The starting design is a helical minibinder of 93 residues, and its target is the UPF0310 protein DFP88_102714 from Pseudomonadota.

Target sequence: MACWIGIASADHVRGGVAGGFAQLGHGRQDAIRALRRGDWLAYYAPREGMGTGAPVQTFTAIGRVTSDAPYHAAQAMGFHPYRVDVDYVAEARPAAIRPLLEGLDLTRGHKEHWGLLLRGPKRRITPDDMRRIAAAMGVPPGALDRAD

Starting design: MSSREDAIEEFKAASEKIGRKVERSGKISKKSLQKFRYAFSDLEMAFLGARFTRRDIERVVRYMNTGLFRRLFAAAGSEKQELIRRLERLARR

Computed backbone of the complex, before any changes:
Amino acid sequence: MACWIGIASADHVRGGVAGGFAQLGHGRQDAIRALRRGDWLAYYAPREGMGTGAPVQTFTAIGRVTSDAPYHAAQAMGFHPYRVDVDYVAEARPAAIRPLLEGLDLTRGHKEHWGLLLRGPKRRITPDDMRRIAAAMGVPPGALDRAD
Amino acid sequence: MSSREDAIEEFKAASEKIGRKVERSGKISKKSLQKFRYAFSDLEMAFLGARFTRRDIERVVRYMNTGLFRRLFAAAGSEKQELIRRLERLARR
Repeated sequence: MACWIGIASADHVRGGVAGGFAQLGHGRQDAIRALRRGDWLAYYAPREGMGTGAPVQTFTAIGRVTSDAPYHAAQAMGFHPYRVDVDYVAEARPAAIRPLLEGLDLTRGHKEHWGLLLRGPKRRITPDDMRRIAAAMGVPPGALDRAD
Repeated sequence: MSSREDAIEEFKAASEKIGRKVERSGKISKKSLQKFRYAFSDLEMAFLGARFTRRDIERVVRYMNTGLFRRLFAAAGSEKQELIRRLERLARR
């Protein structure tokens, strides 16, 4: 079981939540290939929309991967974005990252340039950091320990 | 400018770049087709996550019926109607 931050604009995260899945890196396989059933994913949105959206810098969704491996979503023009299914915690509330920066293993000691640590489609994090993010989002402490 | 308008404009910009390449060469490279697929996926994700109006979707569909897009679909051999159906299903939710 691994813990991940996924990076996507807030509008894309809402799309994934609405569809019950996660998609990273424009749907590239390599962006999502490592995610497996039982992994935890916290979505971090740096901005509201791609490229031109207002800054939000907020964890906006959190959930557990429920598909065994990434799959193709649909095929149009030969297109098939790679996704995983996610059981999102419906009660989770958005949590800004700035109050968490000094407490997270990921960002501790990186006050000036912490954003560079979140410039990919995803980032592996410690289980303790996932617990810290979940707590900030109002997720009950035991939720991350359950199998389902 | 809203996040909806930004998503539509990003799709149009990416598509125009690809469309001009198809216009010049008469065919679409695998690389350009992949870039279009990514641009469409980004638009679809934004439509899933935002409160796009039916007018927004109709605007994108109308844009997809322009000359650049007609050439793109012809060069790719793709069924434009399937892409439009996907967008319309998103509008109904």

Helix 2 of the binder forms most of the interface. Its M45 and L48 lie against target G15 and F21, its D42 hydrogen-bonds to target H12 and H26, and its R37 and S41 meet the target loop that runs from Q75 to F79. Binder F36, F73 and L83 gather around M77 of that loop, while helix 1 adds hydrogen bonds to target D11 and T52. All structures and binding effects described here are computed rather than measured, so they may be mistaken.

## Variant 1: A46E

With A46E in helix 2, predicted binding is reduced relative to the starting design. The alanine only grazes target D11 and H12, and the glutamate variant cannot be placed reliably on the target. A longer, negative side chain probably fits poorly so near the acidic D11.

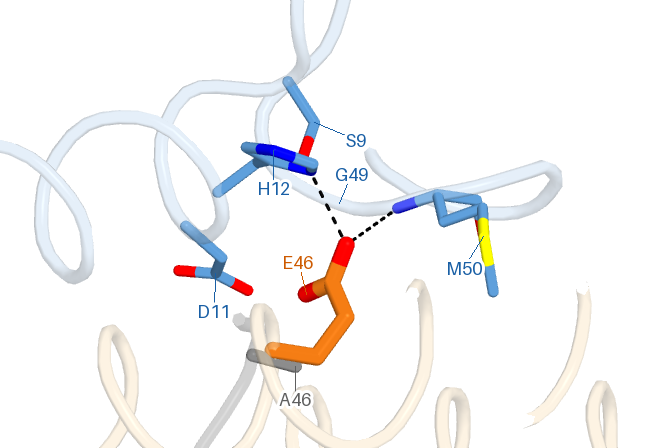
The A46E site, with the old side chain in gray, the new one in orange, and target residues including D11, H12 and M50 in blue. Only one of the repeated predictions is pictured each time, with dashes for its possible hydrogen bonds; the discussion ignores those that don't recur across predictions.

## Variant 2: D6R

D6R reverses a charge in helix 1 and leaves predicted binding essentially unchanged. The aspartate's hydrogen bond to target T52 gives way to salt bridges with target D11 and E48. Their benefit may be offset because the arginine also approaches the positive target R14, and binder Y38 and D42 lose contacts. The edit is not kept.

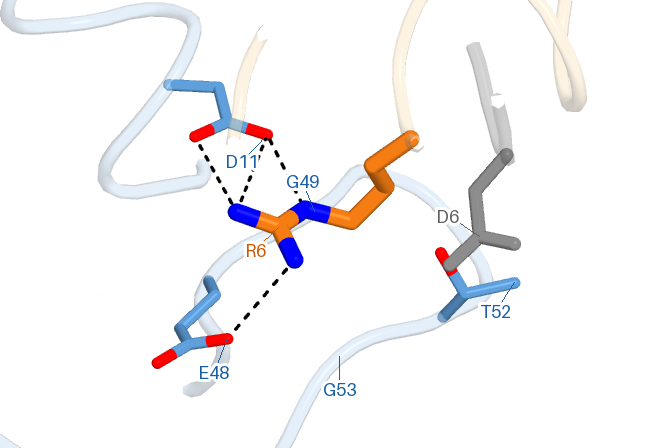
D6R beside target D11, E48 and T52.

## Variant 3: D42P

Predicted affinity falls with D42P. The aspartate engages target H12, H26 and M50 from within helix 2, whereas the proline variant has no dependable modelled placement. Proline lacks both the carboxylate and a backbone amide hydrogen, so it could disturb the histidine contacts and the helix together.

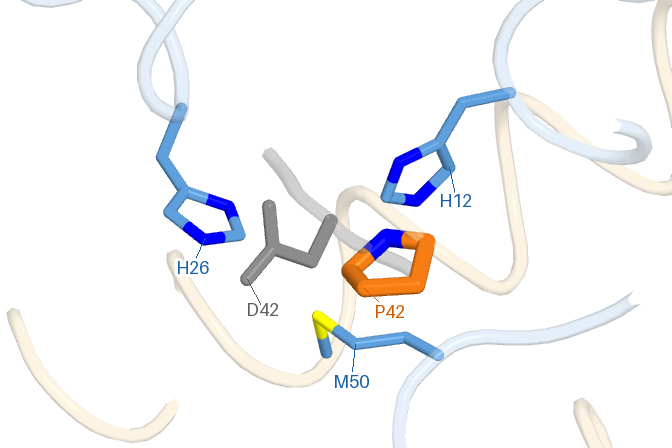
D42P with target H12, H26 and M50.

## Variant 4: F36L and R86V

Combining F36L in helix 2 with R86V in helix 5 greatly improves predicted binding. Leucine keeps the contact with target M77, and valine, like the arginine before it, only skims the target loop. Elsewhere, binder Y38 gains target F79, binder F40 gains target A76, and binder S41 moves its hydrogen bond from target Q23 to Q75, while contacts with target D11 and R28 are lost.

The smaller side chains may let the loop settle more closely against helix 2, though neither edit can be credited alone. Both are carried forward in the new running best.

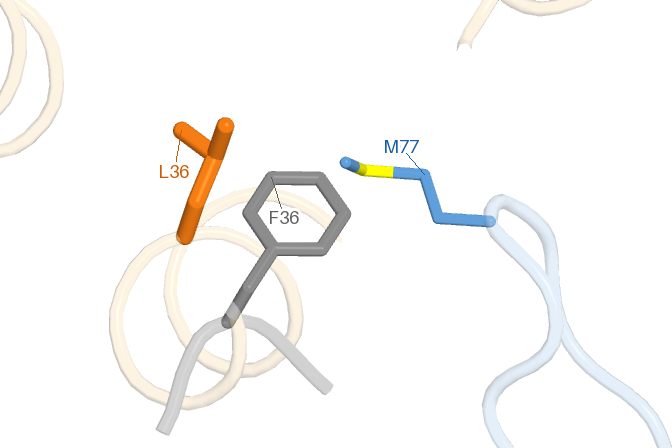
F36L next to target M77.

## Variant 5: E44V

E44V, in helix 2, is expected to reduce affinity sharply. The glutamate lies along target Q75 and hydrogen-bonds to the backbone of target A76. Valine still touches Q75 but has no polar group to make that bond, which suggests that nonpolar contact alone is insufficient here.

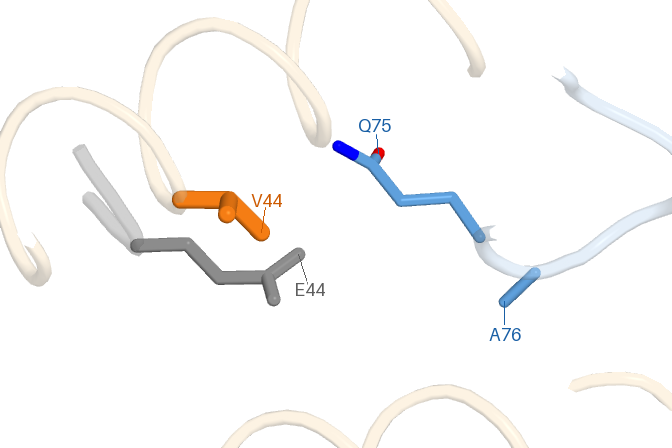
E44V beside target Q75 and A76.

## Variant 6: E44F

An aromatic ring at the same position, E44F, gives much lower predicted affinity. Phenylalanine rests against target Q75 without bonding to the loop, and the hydrogen bonds from binder S41 to target Q75 and from binder D42 to target H12 disappear. New contacts between helix 5 and target A76 apparently do not compensate.

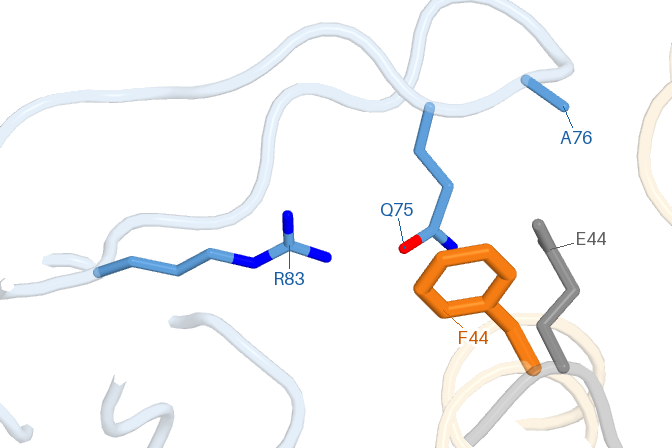
E44F with target Q75, A76 and R83.

## Variant 7: E44Y and F73G

When E44Y is paired with F73G in helix 4, predicted affinity falls steeply. The edits remove the glutamate that bonds to target A76 and a ring that touches target M77, and glycine may also loosen the helix. The modelled complex is too uncertain to show new contacts, and the two effects cannot be separated.

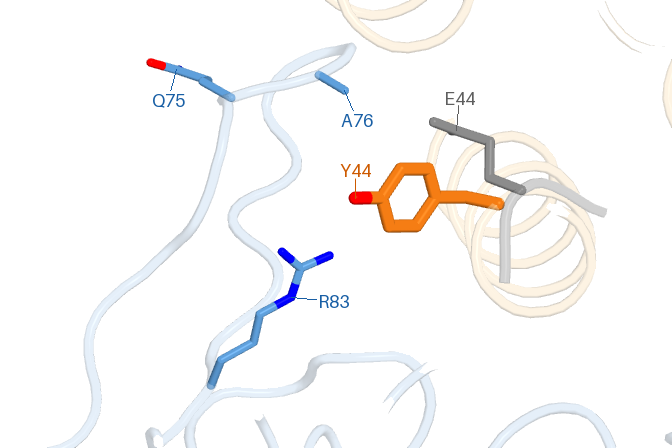
E44Y shown with target Q75, A76 and R83.

## Variant 8: E44R

The charge reversal E44R is expected to hurt binding greatly. Arginine loses the glutamate's contacts with target Q75 and A76 and brings a positive charge close to target R83. Repulsion may contribute, but the simpler reading of all the replacements at binder position 44 is that this site favors a carboxylate able to accept a hydrogen bond from the loop.

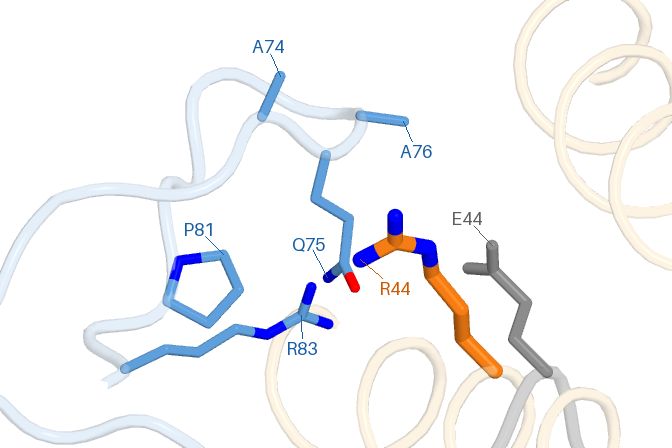
E44R among target residues including Q75, A76 and R83.

## Variant 9: F73L

Predicted affinity rises with F73L in helix 4. The phenylalanine touches target M77, whereas the leucine has no consistent target contact. However, binder E82 now meets target A76 and hydrogen-bonds to the backbone of target M77, and binder S3 reaches target E48. Removing the ring plausibly lets helix 5 approach the loop while leucine preserves the binder's own hydrophobic packing. This variant becomes the running best.

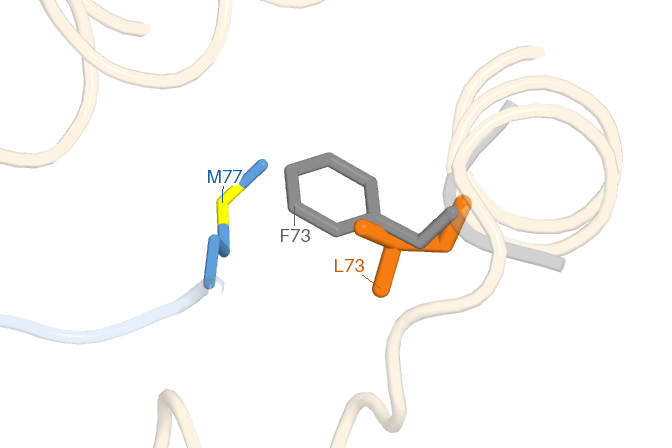
F73L and target M77.

## Variant 10: L83I

L83I, in helix 5, strongly reduces predicted binding. Both isomers touch target M77, but with isoleucine the neighboring binder E82 loses its hydrogen bond to the M77 backbone. Isoleucine branches closer to the main chain, and that difference in shape may be enough to misalign helix and loop.

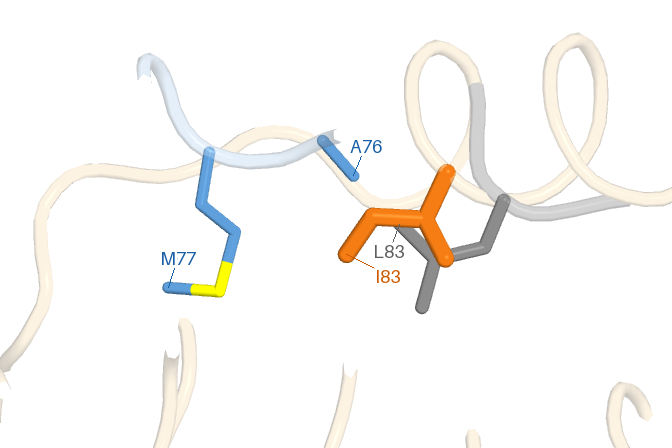
L83I near target A76 and M77.

## Variant 11: E82V

Predicted affinity is far lower with E82V in helix 5. The glutamate lies against target A76 and bonds to the backbone of target M77, while the short valine merely brushes A76. Binder E44 also loses its bond to the A76 backbone, so the edit seems to loosen the hold on the loop beyond its own site.

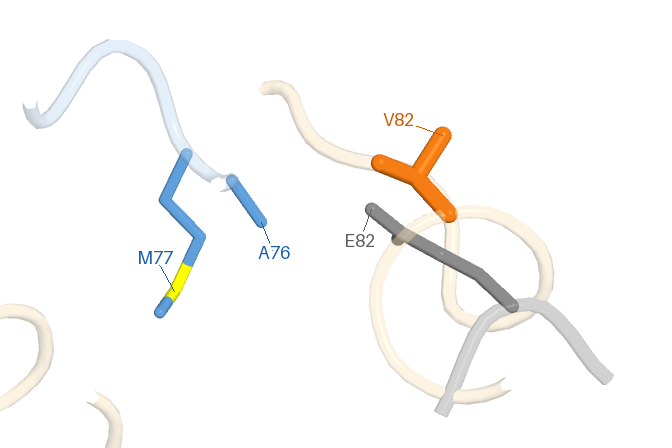
E82V beside target A76 and M77.

## Variant 12: E82I

E82I puts a somewhat larger nonpolar residue there and is expected to reduce affinity severely. Like valine, isoleucine hardly reaches target A76 and cannot bond to the M77 backbone. Several hydrogen bonds of helix 2 rearrange, with binder E44 switching from target A76 to Q75. Both replacements point to a need for glutamate's reach and polar tip.

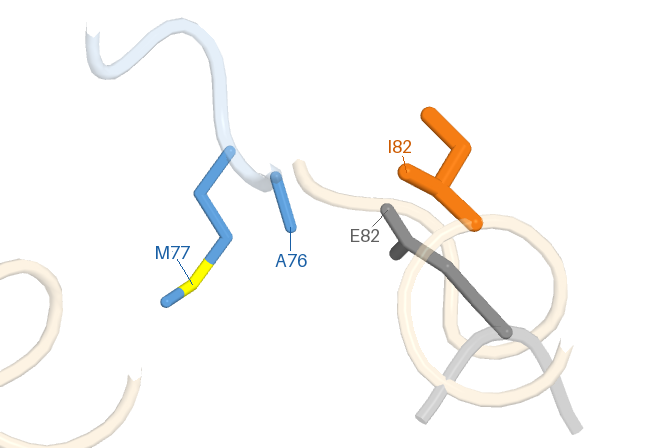
E82I with target A76 and M77.

## Variant 13: R37L

With R37L in helix 2, predicted binding stays about the same. Leucine gives up the arginine's hydrogen bond to the backbone of target M77 but still lies against M77 and F79, and binder E10 gains contact with target T52. Covering these hydrophobic residues may matter more at this position than the bond does. The running best retains R37.

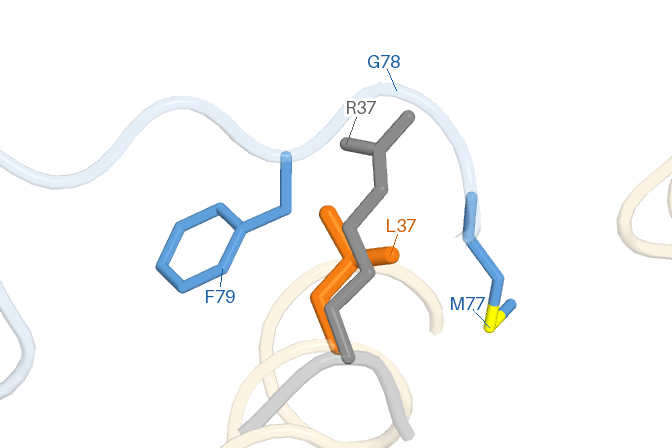
R37L alongside target M77, G78 and F79.

## Variant 14: F52P

F52P, in the binder loop after helix 2, is expected to enhance affinity. Neither residue makes lasting contact with the target, and the only change in contacts is that binder E44 hydrogen-bonds to target Q75 instead of the A76 backbone. The contacts do not explain the gain, although proline might stiffen the binder loop. The edit joins F36L, R86V and F73L in the running best.

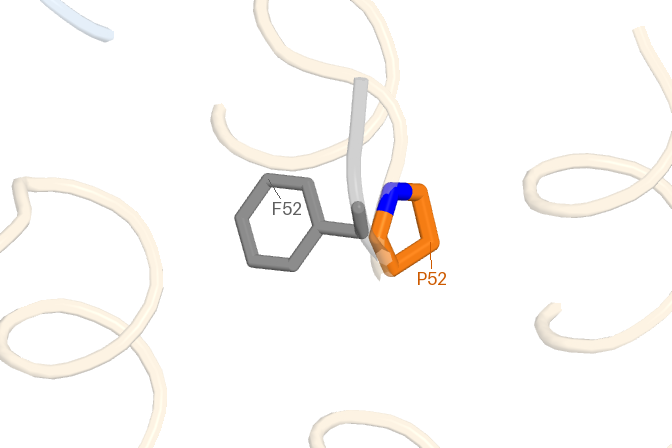
F52P, with no target residue near enough to be drawn.

## Variant 15: G49I

Predicted affinity falls sharply with G49I, near the end of helix 2. The glycine sits just within reach of target R14, G15 and A18, and isoleucine presses against R14 and G15. Binder E44 gains a salt bridge to target R83, and binder L73 and L83 meet target M77. However, binder S3 loses its bond to target R14, and binder S41 loses target Q75 and F79. Bulk facing the target helix probably shifts the binder out of its better seating.

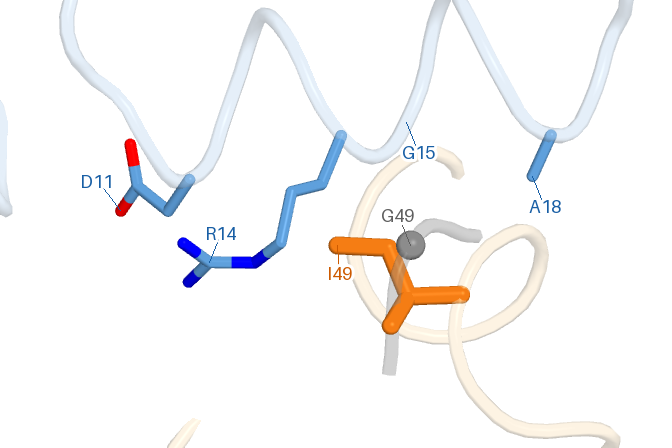
G49I facing target D11, R14, G15 and A18.

## Variant 16: Y38Q and D42N

Together, Y38Q and D42N in helix 2 lower predicted affinity. Glutamine keeps the tyrosine's contact with target F79 but not with target H26. Asparagine stays against target H12 yet loses the aspartate's hydrogen bonds to both histidines. Either the missing ring or the missing carboxylate could be responsible, or both.

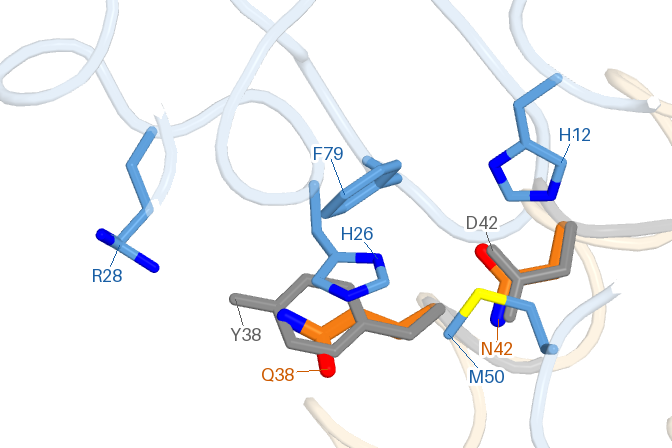
Y38Q and D42N with target residues including H12, H26 and F79.

## Variant 17: F40Q

F40Q, also in helix 2, leaves predicted binding much reduced. Glutamine touches target A76 and M77 just as phenylalanine does, so a change of partners does not account for the result. A flexible, polar amide is probably a poorer cover for these nonpolar residues than a broad aromatic ring.

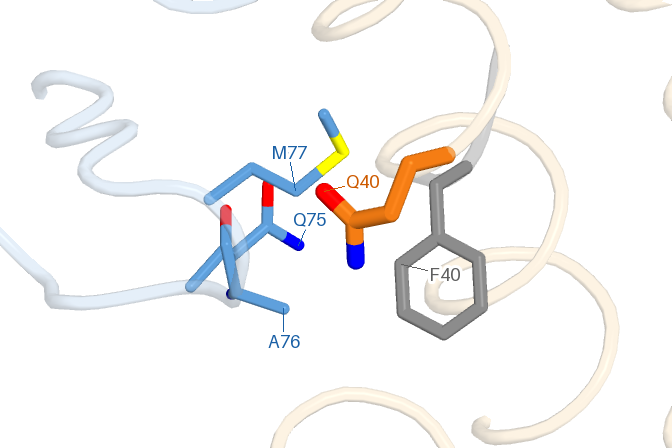
F40Q beside target Q75, A76 and M77.

## Variant 18: R37L and D42H

The pair R37L and D42H is expected to hurt binding severely. Leucine again meets target M77 and F79 without the backbone bond. Histidine abandons the aspartate's bonds to target H12 and H26, instead bonding to target D11 and touching target M50. Binder E10 also comes close to the like-charged D11, and binder F40 loses target M77. Since R37L alone is about neutral in an earlier background, D42H is the likelier cause, though it is not tested alone.

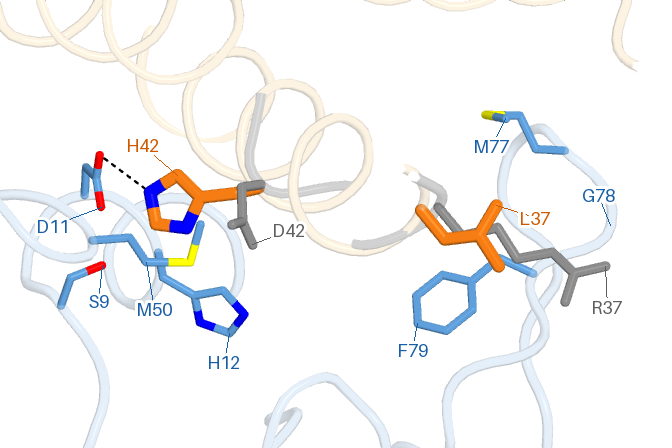
R37L and D42H with target residues including D11, H12, M50, M77 and F79.

## The overall best design

Variant 14 is the best of the series. It carries F36L, F52P, F73L and R86V, its interface is modelled with confidence, and its predicted affinity is far higher than that of the starting design.

Final sequence: MSSREDAIEEFKAASEKIGRKVERSGKISKKSLQKLRYAFSDLEMAFLGARPTRRDIERVVRYMNTGLFRRLLAAAGSEKQELIRVLERLARR

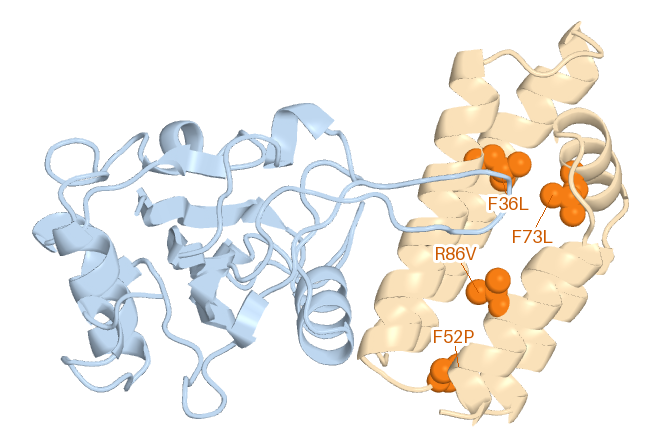
The whole final complex, with the target in pale blue, the binder in pale orange and the side chains that differ from the start as orange spheres.

## What the target favors

The predictions favor a binder that holds the target's Q75 to F79 loop with both hydrophobic cover and hydrogen bonds. Binder L36 and F40 cover target M77, while binder R37, Y38 and S41 meet target F79, with leucine an acceptable substitute at 37. Binder S41 and E44 bond to target Q75, and binder E82 bonds to the M77 backbone. Glutamate is strongly preferred over every alternative tried at 44 and 82. Nearby, shape appears to matter more than bulk, since leucine is favored over phenylalanine at binder position 73 and over isoleucine at 83.

On the rest of the site, the favored design uses D42 to bridge target H12 and H26, and keeps the small A46 and G49 opposite the target helix. Its M45 and L48 lie over target G15 and F21, though neither is varied. Proline is preferred to phenylalanine at binder position 52, away from the interface.

The predictions argue against exchanging the binder's carboxylates at 42, 44 or 82, putting a polar amide at 40, or adding negative charge at 46 or bulk at 49. They favor keeping these side chains well matched to the target over simply adding contacts.